# Nanobody swaps against a bacterial CENP-V/GFA domain-containing protein

The target, a bacterial CENP-V/GFA domain-containing protein: MVASISGSIQGDECIESYFFCQHCGVYTVEVYWDMFSGDEKASVHGPVSKAEGDAQVELIGQCSRPWDKKCRCPAHLSYFGESLD

The starting nanobody, numbered sequentially along its chain: QVQLVESGGGLVQAGGSLRLSCTASGRTRIVNVMAWFRQAPGKERDRVSAIQLGNGSTWYHDSVKGRFTISRDNAKNTVYLQMNSLKPEDTAVYYCAAHRAFVLDPDDEYDYWGQGTQVTVSS

Backbone model:
């Protein structure tokens, strides 16, 4: 895992975790939802281009508390936009 | 559960324009990316454009860049695809799709799909 960011979205937690595949030259993103209902769901997205993944990893790295779903720093707001609680 | 309904398809001459609409209903709070796909007869389904509803980031397939524009109206739970300078090669069934992840990537992990709308571009 190269970077991970957590956000609160209408009471649910979304965690997006970036993994880089050295021999593939691309990222995969694990997406985890912890929903108010108690349901949890994980999915894997990709491939994400190296250029796009690098940009997102750099953005996440600007946050001192990327694990904090309640963080509203510029990086969190840039990543989640209007969806962020 | 989310339902997606497309509209705006039809027959148009080459060089013309169409605007497609896709409206989401149901649990729309879990929809964070919406995309347009298209499938011509005998071909694989391709992603045409996508938009992240939270931050407005967009993606376009190279074959449509500069001709098509995706936009959103979050108050109406609707995305649009403005298609200009249409070519016979753009003829396809256009599908609206959505997923709840924030990542904008061209994969097949879309959770919700519309039934599609036909776009036909005559020469």
């Amino acid at each position: 895992m190269v970077a991970s960011i957590s956000g609160s979205i209408q009471g649910d937690e979304c965690i997006e975790s970036y993994f880089f595949c050295q021999h593939c030259g691309v990222y995969t993103v694990e997406v985890y939802w912890d929903m108010f209902s108690g349901d949890e769901k994980a999915s894997v997205h990709g491939p994400v281009s190296k250029a796009e993944g690098d940009a997102q990893v750099e953005l996440i790295g600007q946050c001192s508390r990327p694990w904090d779903k309640k963080c509203r720093c510029p990086a969190h707001l840039s990543y989640f936009g209007e969806s962020l609680d | 559960q989310v339902q997606l309904v497309e509209s705006g398809g039809g027959l148009v001459q080459a060089g013309g324009s169409l605007r497609l609409s896709c409206t989401a209903s149901g649990r729309t709070r879990i929809v964070n990316v919406m995309a347009w796909f298209r499938q011509a007869p005998g071909k694989e389904r391709d992603r045409v454009s996508a938009i992240q509803l939270g931050n407005g980031s967009t993606w376009y397939h190279d074959s449509v860049k500069g001709r098509f524009t995706i936009s959103r109206d979050n108050a109406k739970n609707t995305v649009y695809l403005q298609m200009n300078s249409l070519k016979p090669e753009d003829t396809a069934v256009y599908y609206c799709a959505a997923h709840r992840a924030f990542v904008l990537d061209p994969d097949d992990e879309y959770d919700y799909w519309g039934q599609g709308t036909q776009v036909t571009v005559s020469s």

All structures and binding effects here are computed predictions rather than measurements.

## CDR3 and the neighboring loops

What happens when the binder's Val103, in CDR3, is swapped to Ala?

The variant is inferior by the score to the starting design, which remains the parent sequence. Valine rests against target Val29 and His45, while its backbone hydrogen-bonds to target Glu16. Alanine keeps the bond and the Val29 contact but falls short of His45, suggesting that valine's extra carbons fill useful space.

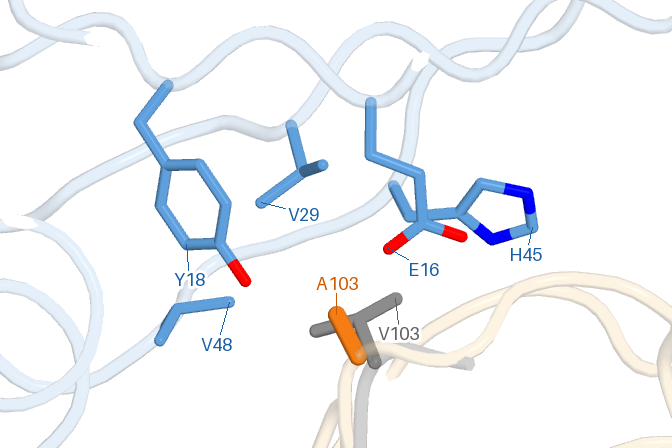
Val103 to Ala near target Glu16, Val29 and His45, with the old side chain gray, the new one orange and target residues blue. Only one of the repeated predictions is pictured each time, with dashes for its possible hydrogen bonds; the text goes by what most predictions agree on, which may be fewer bonds.

How does Gln52 to Leu, in the binder's CDR2, fare?

By the score it is far inferior. Glutamine hydrogen-bonds to the backbone of target Tyr79, whereas nonpolar leucine finds no lasting partner. Binder Asn55 also loses its bond to Tyr79. CDR3 gains contacts with target Tyr18, Glu52 and Tyr79, but these apparently cannot replace the polar anchoring of CDR2.

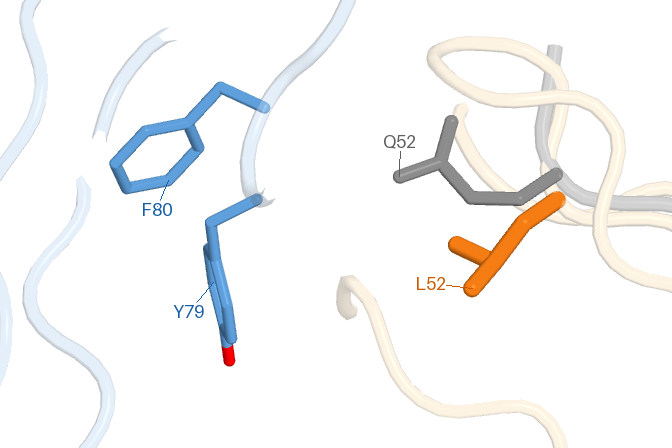
Gln52 to Leu beside target Tyr79 and Phe80.

What comes of combining Arg29 to Gly in CDR1 with Phe102 to Tyr and Asp105 to Gly in CDR3?

This trial is inferior by the score. Gly29 gives up arginine's salt bridge to target Asp12, although binder Arg27 takes it over. Tyr102 reaches target Tyr79 but loses phenylalanine's contacts with Ile9, Trp33 and Ser83. Gly105 trades contacts with target Gly46 and Val48 for a backbone bond to Glu52. CDR2 also sheds several hydrogen bonds, and no single swap can be blamed.

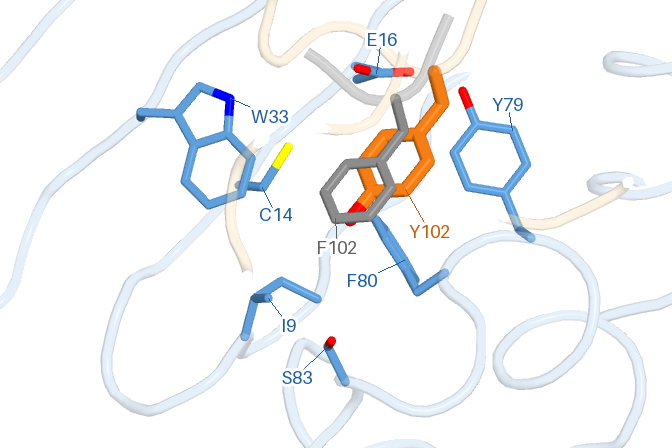
Phe102 to Tyr among target Ile9, Trp33, Tyr79 and Phe80.

## The CDR3 tip and CDR2

What does a small polar side chain do, with the binder's Val103 swapped to Ser?

The result is far inferior by the score, and the model cannot place the binder reliably. Serine puts a hydroxyl where valine offers a greasy surface to target Val29 and His45. Together with the alanine result, this suggests that both bulk and nonpolar character matter.

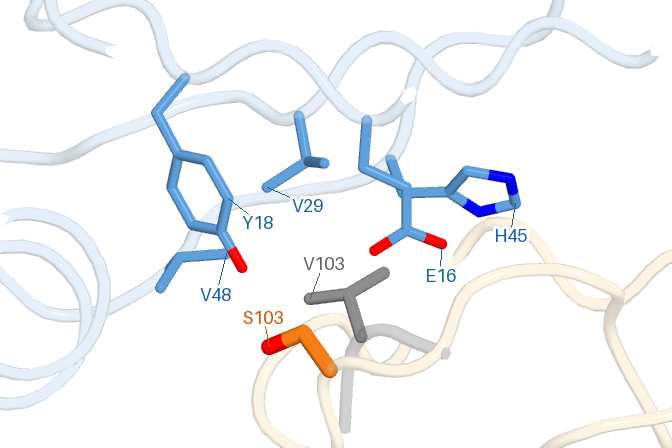
Val103 to Ser near target Tyr18, Val29 and His45.

What about Phe102 to Trp in the binder's CDR3?

Tryptophan proves far inferior by the score, with no dependable binding arrangement. Phenylalanine nestles among target Ile9, Cys14, Glu16, Trp33, Phe80 and Ser83. A double ring may be too large for this largely hydrophobic site.

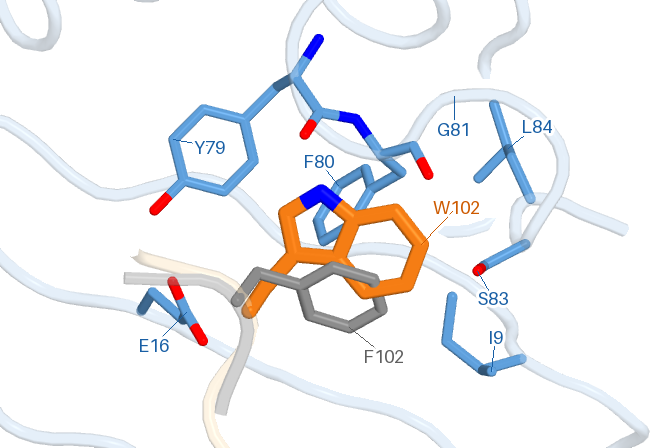
Phe102 to Trp, overlaid on the parent's pose, near target Ile9, Phe80 and Ser83.

And if the same Phe102 goes to Ile?

By the score, this variant is also far inferior, and its placement is uncertain. Isoleucine is hydrophobic but shorter, and branched rather than flat. The site around target Trp33 and Phe80 seems to select for phenylalanine's shape as well as its greasiness.

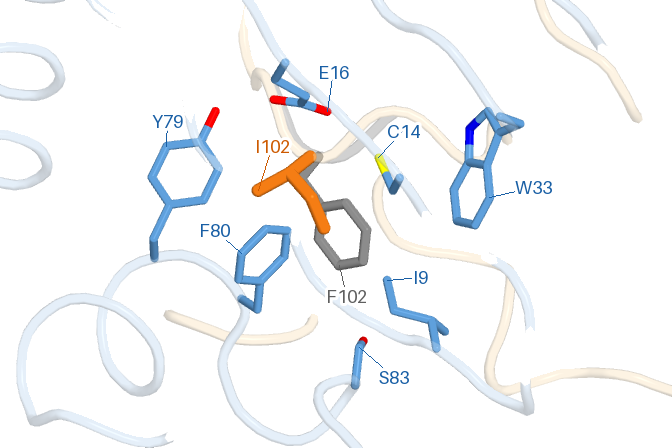
Phe102 to Ile among target Ile9, Trp33 and Phe80.

How does the binder respond to Asn32 to Asp in CDR1, with Gln52 to Phe and Gly54 to Ile in CDR2?

The trio is far inferior by the score and yields no trustworthy complex. In the parent sequence, Asn32 only grazes target Trp33 and Ser83, Gln52 bonds to Tyr79, and Gly54 pairs backbone to backbone with Glu82. Phenylalanine cannot supply glutamine's bond and isoleucine may crowd the backbone pairing, but the effects cannot be separated.

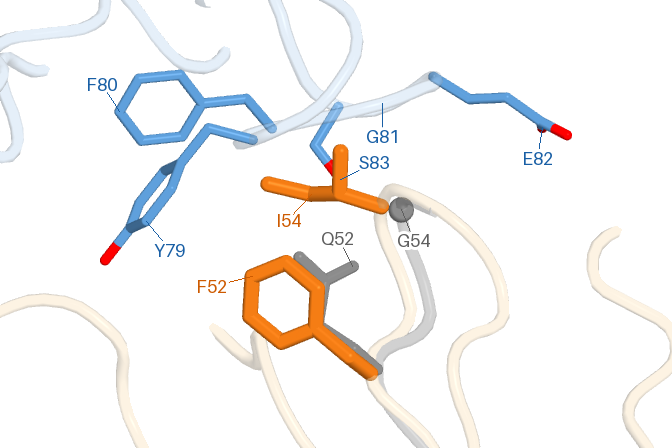
Gly54 to Ile and Gln52 to Phe, overlaid on the parent's pose, along target Tyr79 to Ser83.

## Around the target's Trp33 and His45

What follows from swapping Arg100 to Pro in the binder's CDR3?

The variant is superior by the score and becomes the parent sequence. Arginine lies against target Trp33 and Lys41, bringing two positive charges together. Proline merely brushes Trp33, so added contact does not explain the gain. Relief of the repulsion is a plausible cause, and proline may also stiffen the loop.

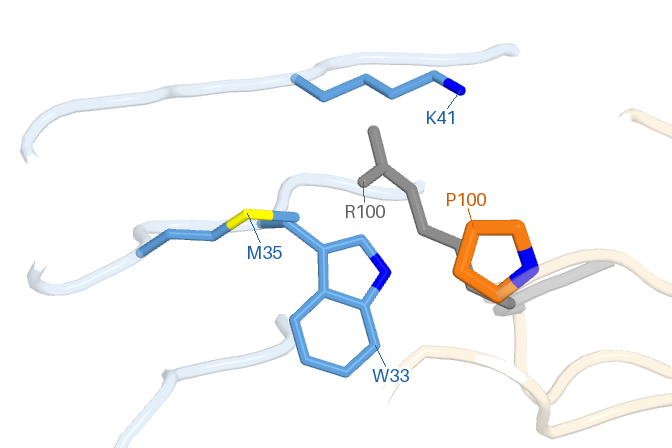
Arg100 to Pro beside target Trp33 and Lys41.

Where do Arg29 to Tyr, Gly54 to Ala and Phe102 to Pro, one swap in each binder CDR, lead?

They give a design that is far inferior by the score, with no settled position on the target. Proline removes Phe102's ring and the backbone NH available for bonding to target Glu16. Tyrosine cannot form a salt bridge as Arg29 can, and alanine adds a methyl beside target Glu82. Any of these could contribute.

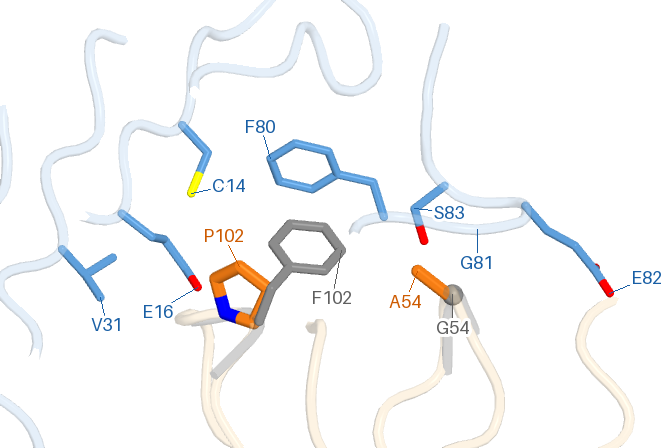
Phe102 to Pro and Gly54 to Ala, overlaid on the parent's pose, near target Glu16, Phe80 and Glu82.

What if the binder takes Asn55 to Gly in CDR2, plus Pro100 to Arg and Val103 to Tyr in CDR3?

Against the parent sequence this is far inferior by the score, and the docking is unreliable. Glycine lacks the side chain of Asn55, which bonds to the backbone of target Ser78 and Tyr79. Arginine restores a charge disfavored earlier, and tyrosine may overfill valine's space by target Val29 and His45.

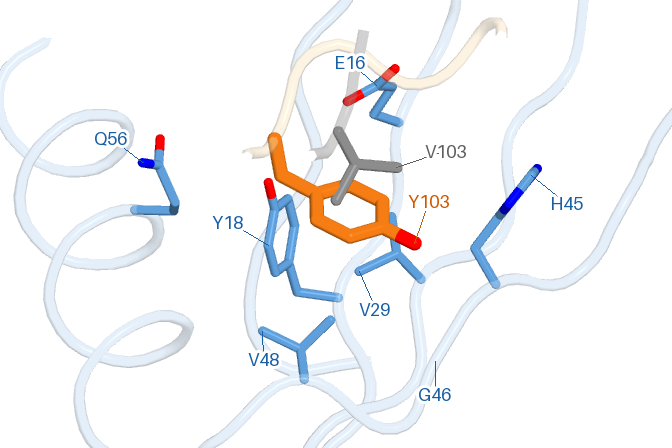
Val103 to Tyr near target Tyr18, Val29 and His45.

How do the binder swaps Gln52 to Arg, Pro100 to Arg and Ala101 to Pro work out together?

The combination is far inferior by the score. The binder shifts, and CDR2 loses its hydrogen bonds to target Ser78, Tyr79 and Glu82, with Arg52 finding no stable partner. Arg100 leans on target Trp33, but Pro101 abandons alanine's contacts with target Val31 and His45 and only skims Glu16. Which swap drives the shift is unclear.

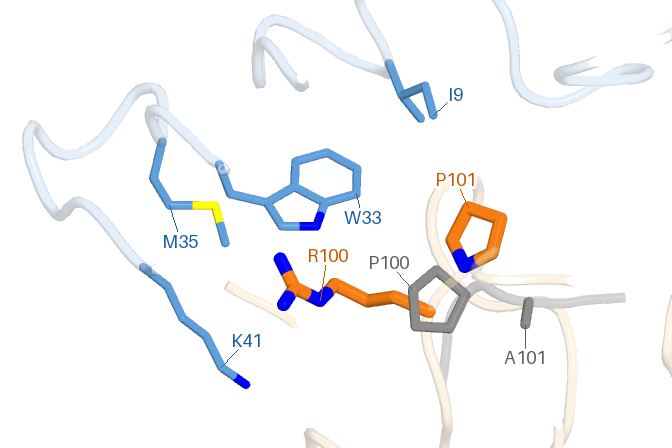
Ala101 to Pro and Pro100 to Arg, with the old binder overlaid on the new pose, near target Trp33 and Lys41.

What is the effect of Asn55 to Ser in CDR2, with Ala101 to Asp and Pro106 to Ala in CDR3?

This design is superior by the score, and all three swaps enter the parent sequence. Asp101 keeps alanine's contacts with target Val31 and His45 and adds hydrogen bonds to Trp33, Ser43 and His45. These may offset its closeness to the negative target Glu16. Ala106 meets target His45, where proline has no consistent contact. Binder His99 also reaches His45, and binder Trp59 bonds to target Glu52.

There are costs. Ser55 lacks asparagine's bonds, binder Arg72 and Asn74 let go of target Glu82, and binder Asp105 loses its bond to target Gly46 and sits near the like-charged Glu52. The network around Asp101 is an appealing explanation, but this trial does not isolate it.

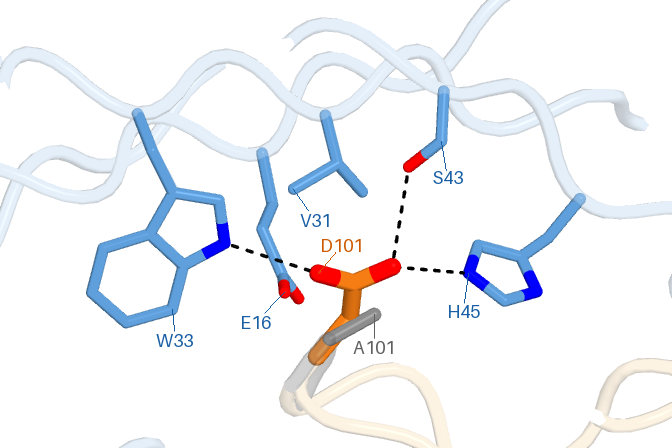
Ala101 to Asp among target Glu16, Trp33, Ser43 and His45.

## Near the target's Glu52 and Glu82

What results from Gly54 to Arg in CDR2, with Val103 to His and Asp105 to Arg in CDR3?

By the score the outcome is far inferior, and no credible complex emerges. Arginines might seem to suit target Glu82 and Glu52, which lie beside these two binder positions. However, Gly54 binds through its backbone, and histidine is larger and more polar than Val103. Poor fit may outweigh any charge attraction.

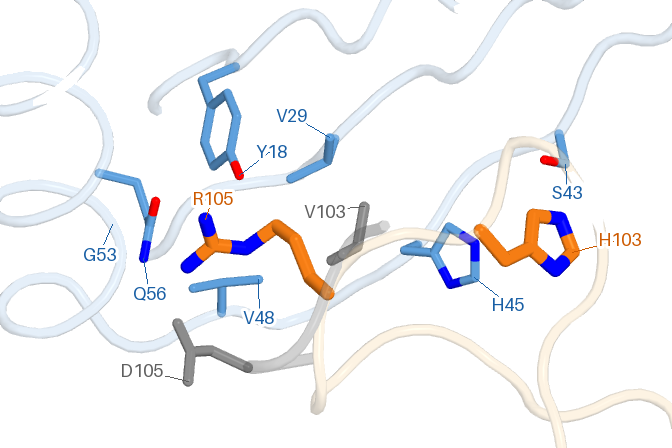
Val103 to His and Asp105 to Arg, overlaid on the parent's pose, near target Val29, His45 and Gln56.

What about Ser57 to Tyr in CDR2, alongside Phe102 to Gln and Asp105 to Pro in CDR3?

The set is far inferior by the score, leaving the binder's position unresolved. Ser57 has only a glancing contact with target Ser78, and Asp105 lies against target Glu52. Losing the ring of Phe102 is a likely cause given the earlier single swaps, though tyrosine's bulk or proline's rigidity could add to it.

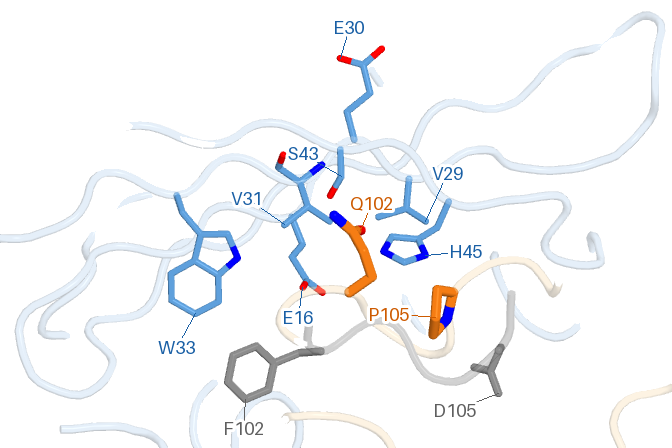
Phe102 to Gln and Asp105 to Pro, overlaid on the parent's pose, near target Glu16, Trp33 and His45.

How does the binder's Gly54 to His fare alone?

It is far inferior by the score, with no convincing docked structure. Glycine's backbone bond to target Glu82 may require a close approach or a backbone shape that side chains hinder. This fits the combined trials containing Ile, Ala or Arg here.

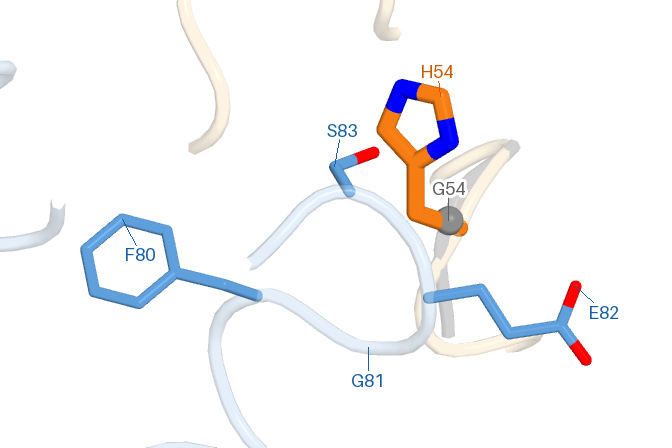
Gly54 to His, overlaid on the parent's pose, beside target Gly81, Glu82 and Ser83.

What does Asp105 to Phe do in the binder's CDR3?

Phenylalanine is superior by the score and joins the parent sequence. Aspartate presses a negative charge against target Glu52, whereas the neutral ring lies along both Glu52 and Gln56 on a target helix. Binder Phe102 gains side-chain contact with target Glu16, while Val103 loses its backbone bond there. Less repulsion and broader packing probably both help.

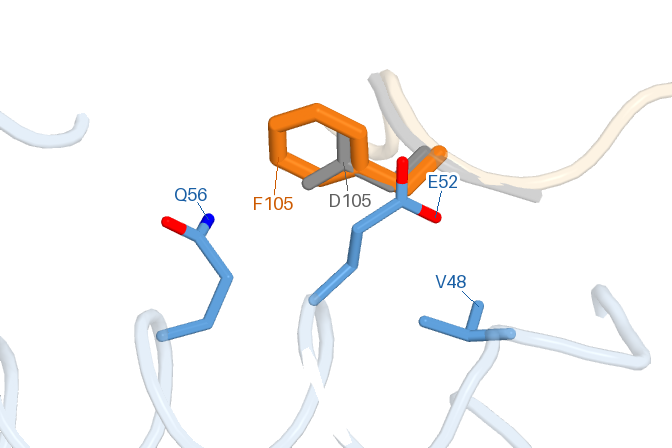
Asp105 to Phe near target Val48, Glu52 and Gln56.

What happens with Gln52 to Arg in CDR2, plus Asp101 to Ala and Ala106 to Pro in CDR3?

The variant comes out far inferior by the score. Ala101 retains target Val31 but loses the bonds to Trp33, Ser43 and His45. Arg52 trades the bond to target Tyr79 for packing there and a bond to Gln56. Pro106 still meets target His45 but not Gly46. Binder His99 and Asp108 lose contacts too, while Ser55 and Ser57 gain bonds to target Ser78. This is consistent with a role for Asp101, without singling it out.

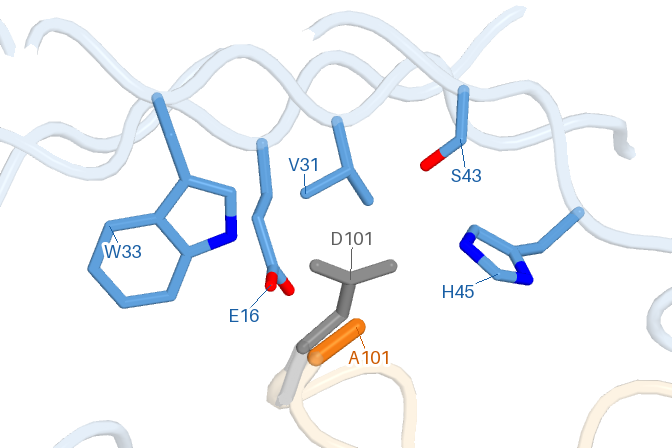
Asp101 to Ala among target Val31, Trp33, Ser43 and His45.

How does Asn32 to Leu in CDR1 fare with Pro100 to Ala and Phe105 to His in CDR3?

By the score this is far inferior, and the model finds no reliable placement. Leucine cannot make Asn32's hydrogen bond to target Ser83, alanine loosens the backbone near target Trp33, and histidine offers Glu52 and Gln56 a smaller, more polar ring. Their separate effects are unknown.

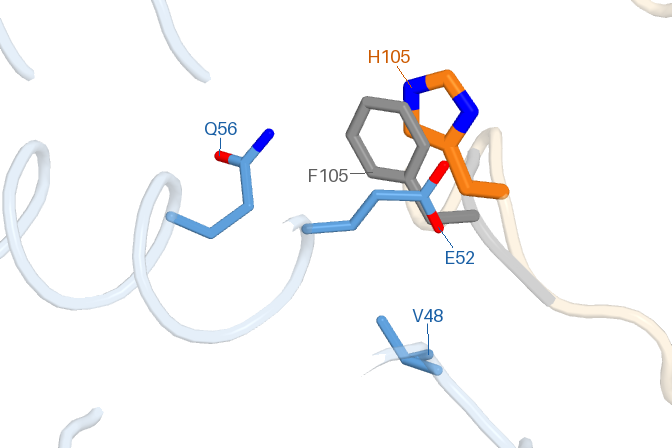
Phe105 to His near target Val48, Glu52 and Gln56.

## What this target wants

The best design carries Asn55 to Ser, Arg100 to Pro, Ala101 to Asp, Asp105 to Phe and Pro106 to Ala. It is far superior by the score to the start, and its interface is predicted with confidence.

Its sequence: QVQLVESGGGLVQAGGSLRLSCTASGRTRIVNVMAWFRQAPGKERDRVSAIQLGSGSTWYHDSVKGRFTISRDNAKNTVYLQMNSLKPEDTAVYYCAAHPDFVLFADDEYDYWGQGTQVTVSS

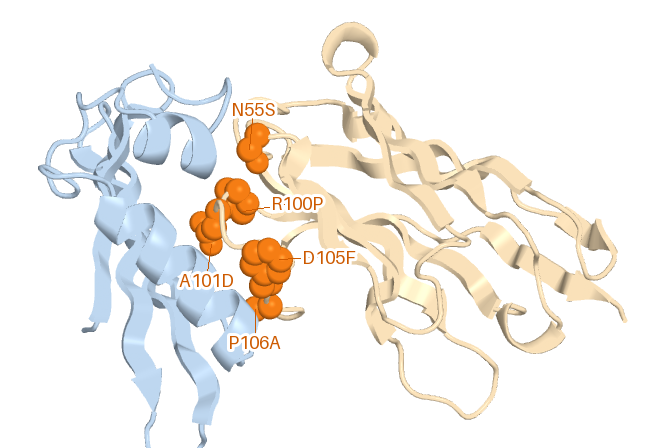
The whole final complex, with the target pale blue, the binder pale orange and side chains that differ from the start as orange spheres.

The predictions favor an interface carried mainly by CDR3. Binder position 102 wants phenylalanine among target Ile9, Trp33 and Phe80, and 103 wants a compact hydrophobe such as valine against target Val29 and His45. Proline suits 100, and phenylalanine suits 105 along the target helix. Asp101, bonding to target Trp33, Ser43 and His45, is favored in company with Ser55 and Ala106.

In CDR2, the predictions favor keeping Gln52 and Gly54 to grip the target backbone at Tyr79 and Glu82. They argue against side chains at 54, reshaping 102, and shrinking 103 or making it polar. Like charges facing target Lys41 or Glu52 also look best avoided, although Asp101 suggests that such a charge can be tolerated when it has good hydrogen-bond partners.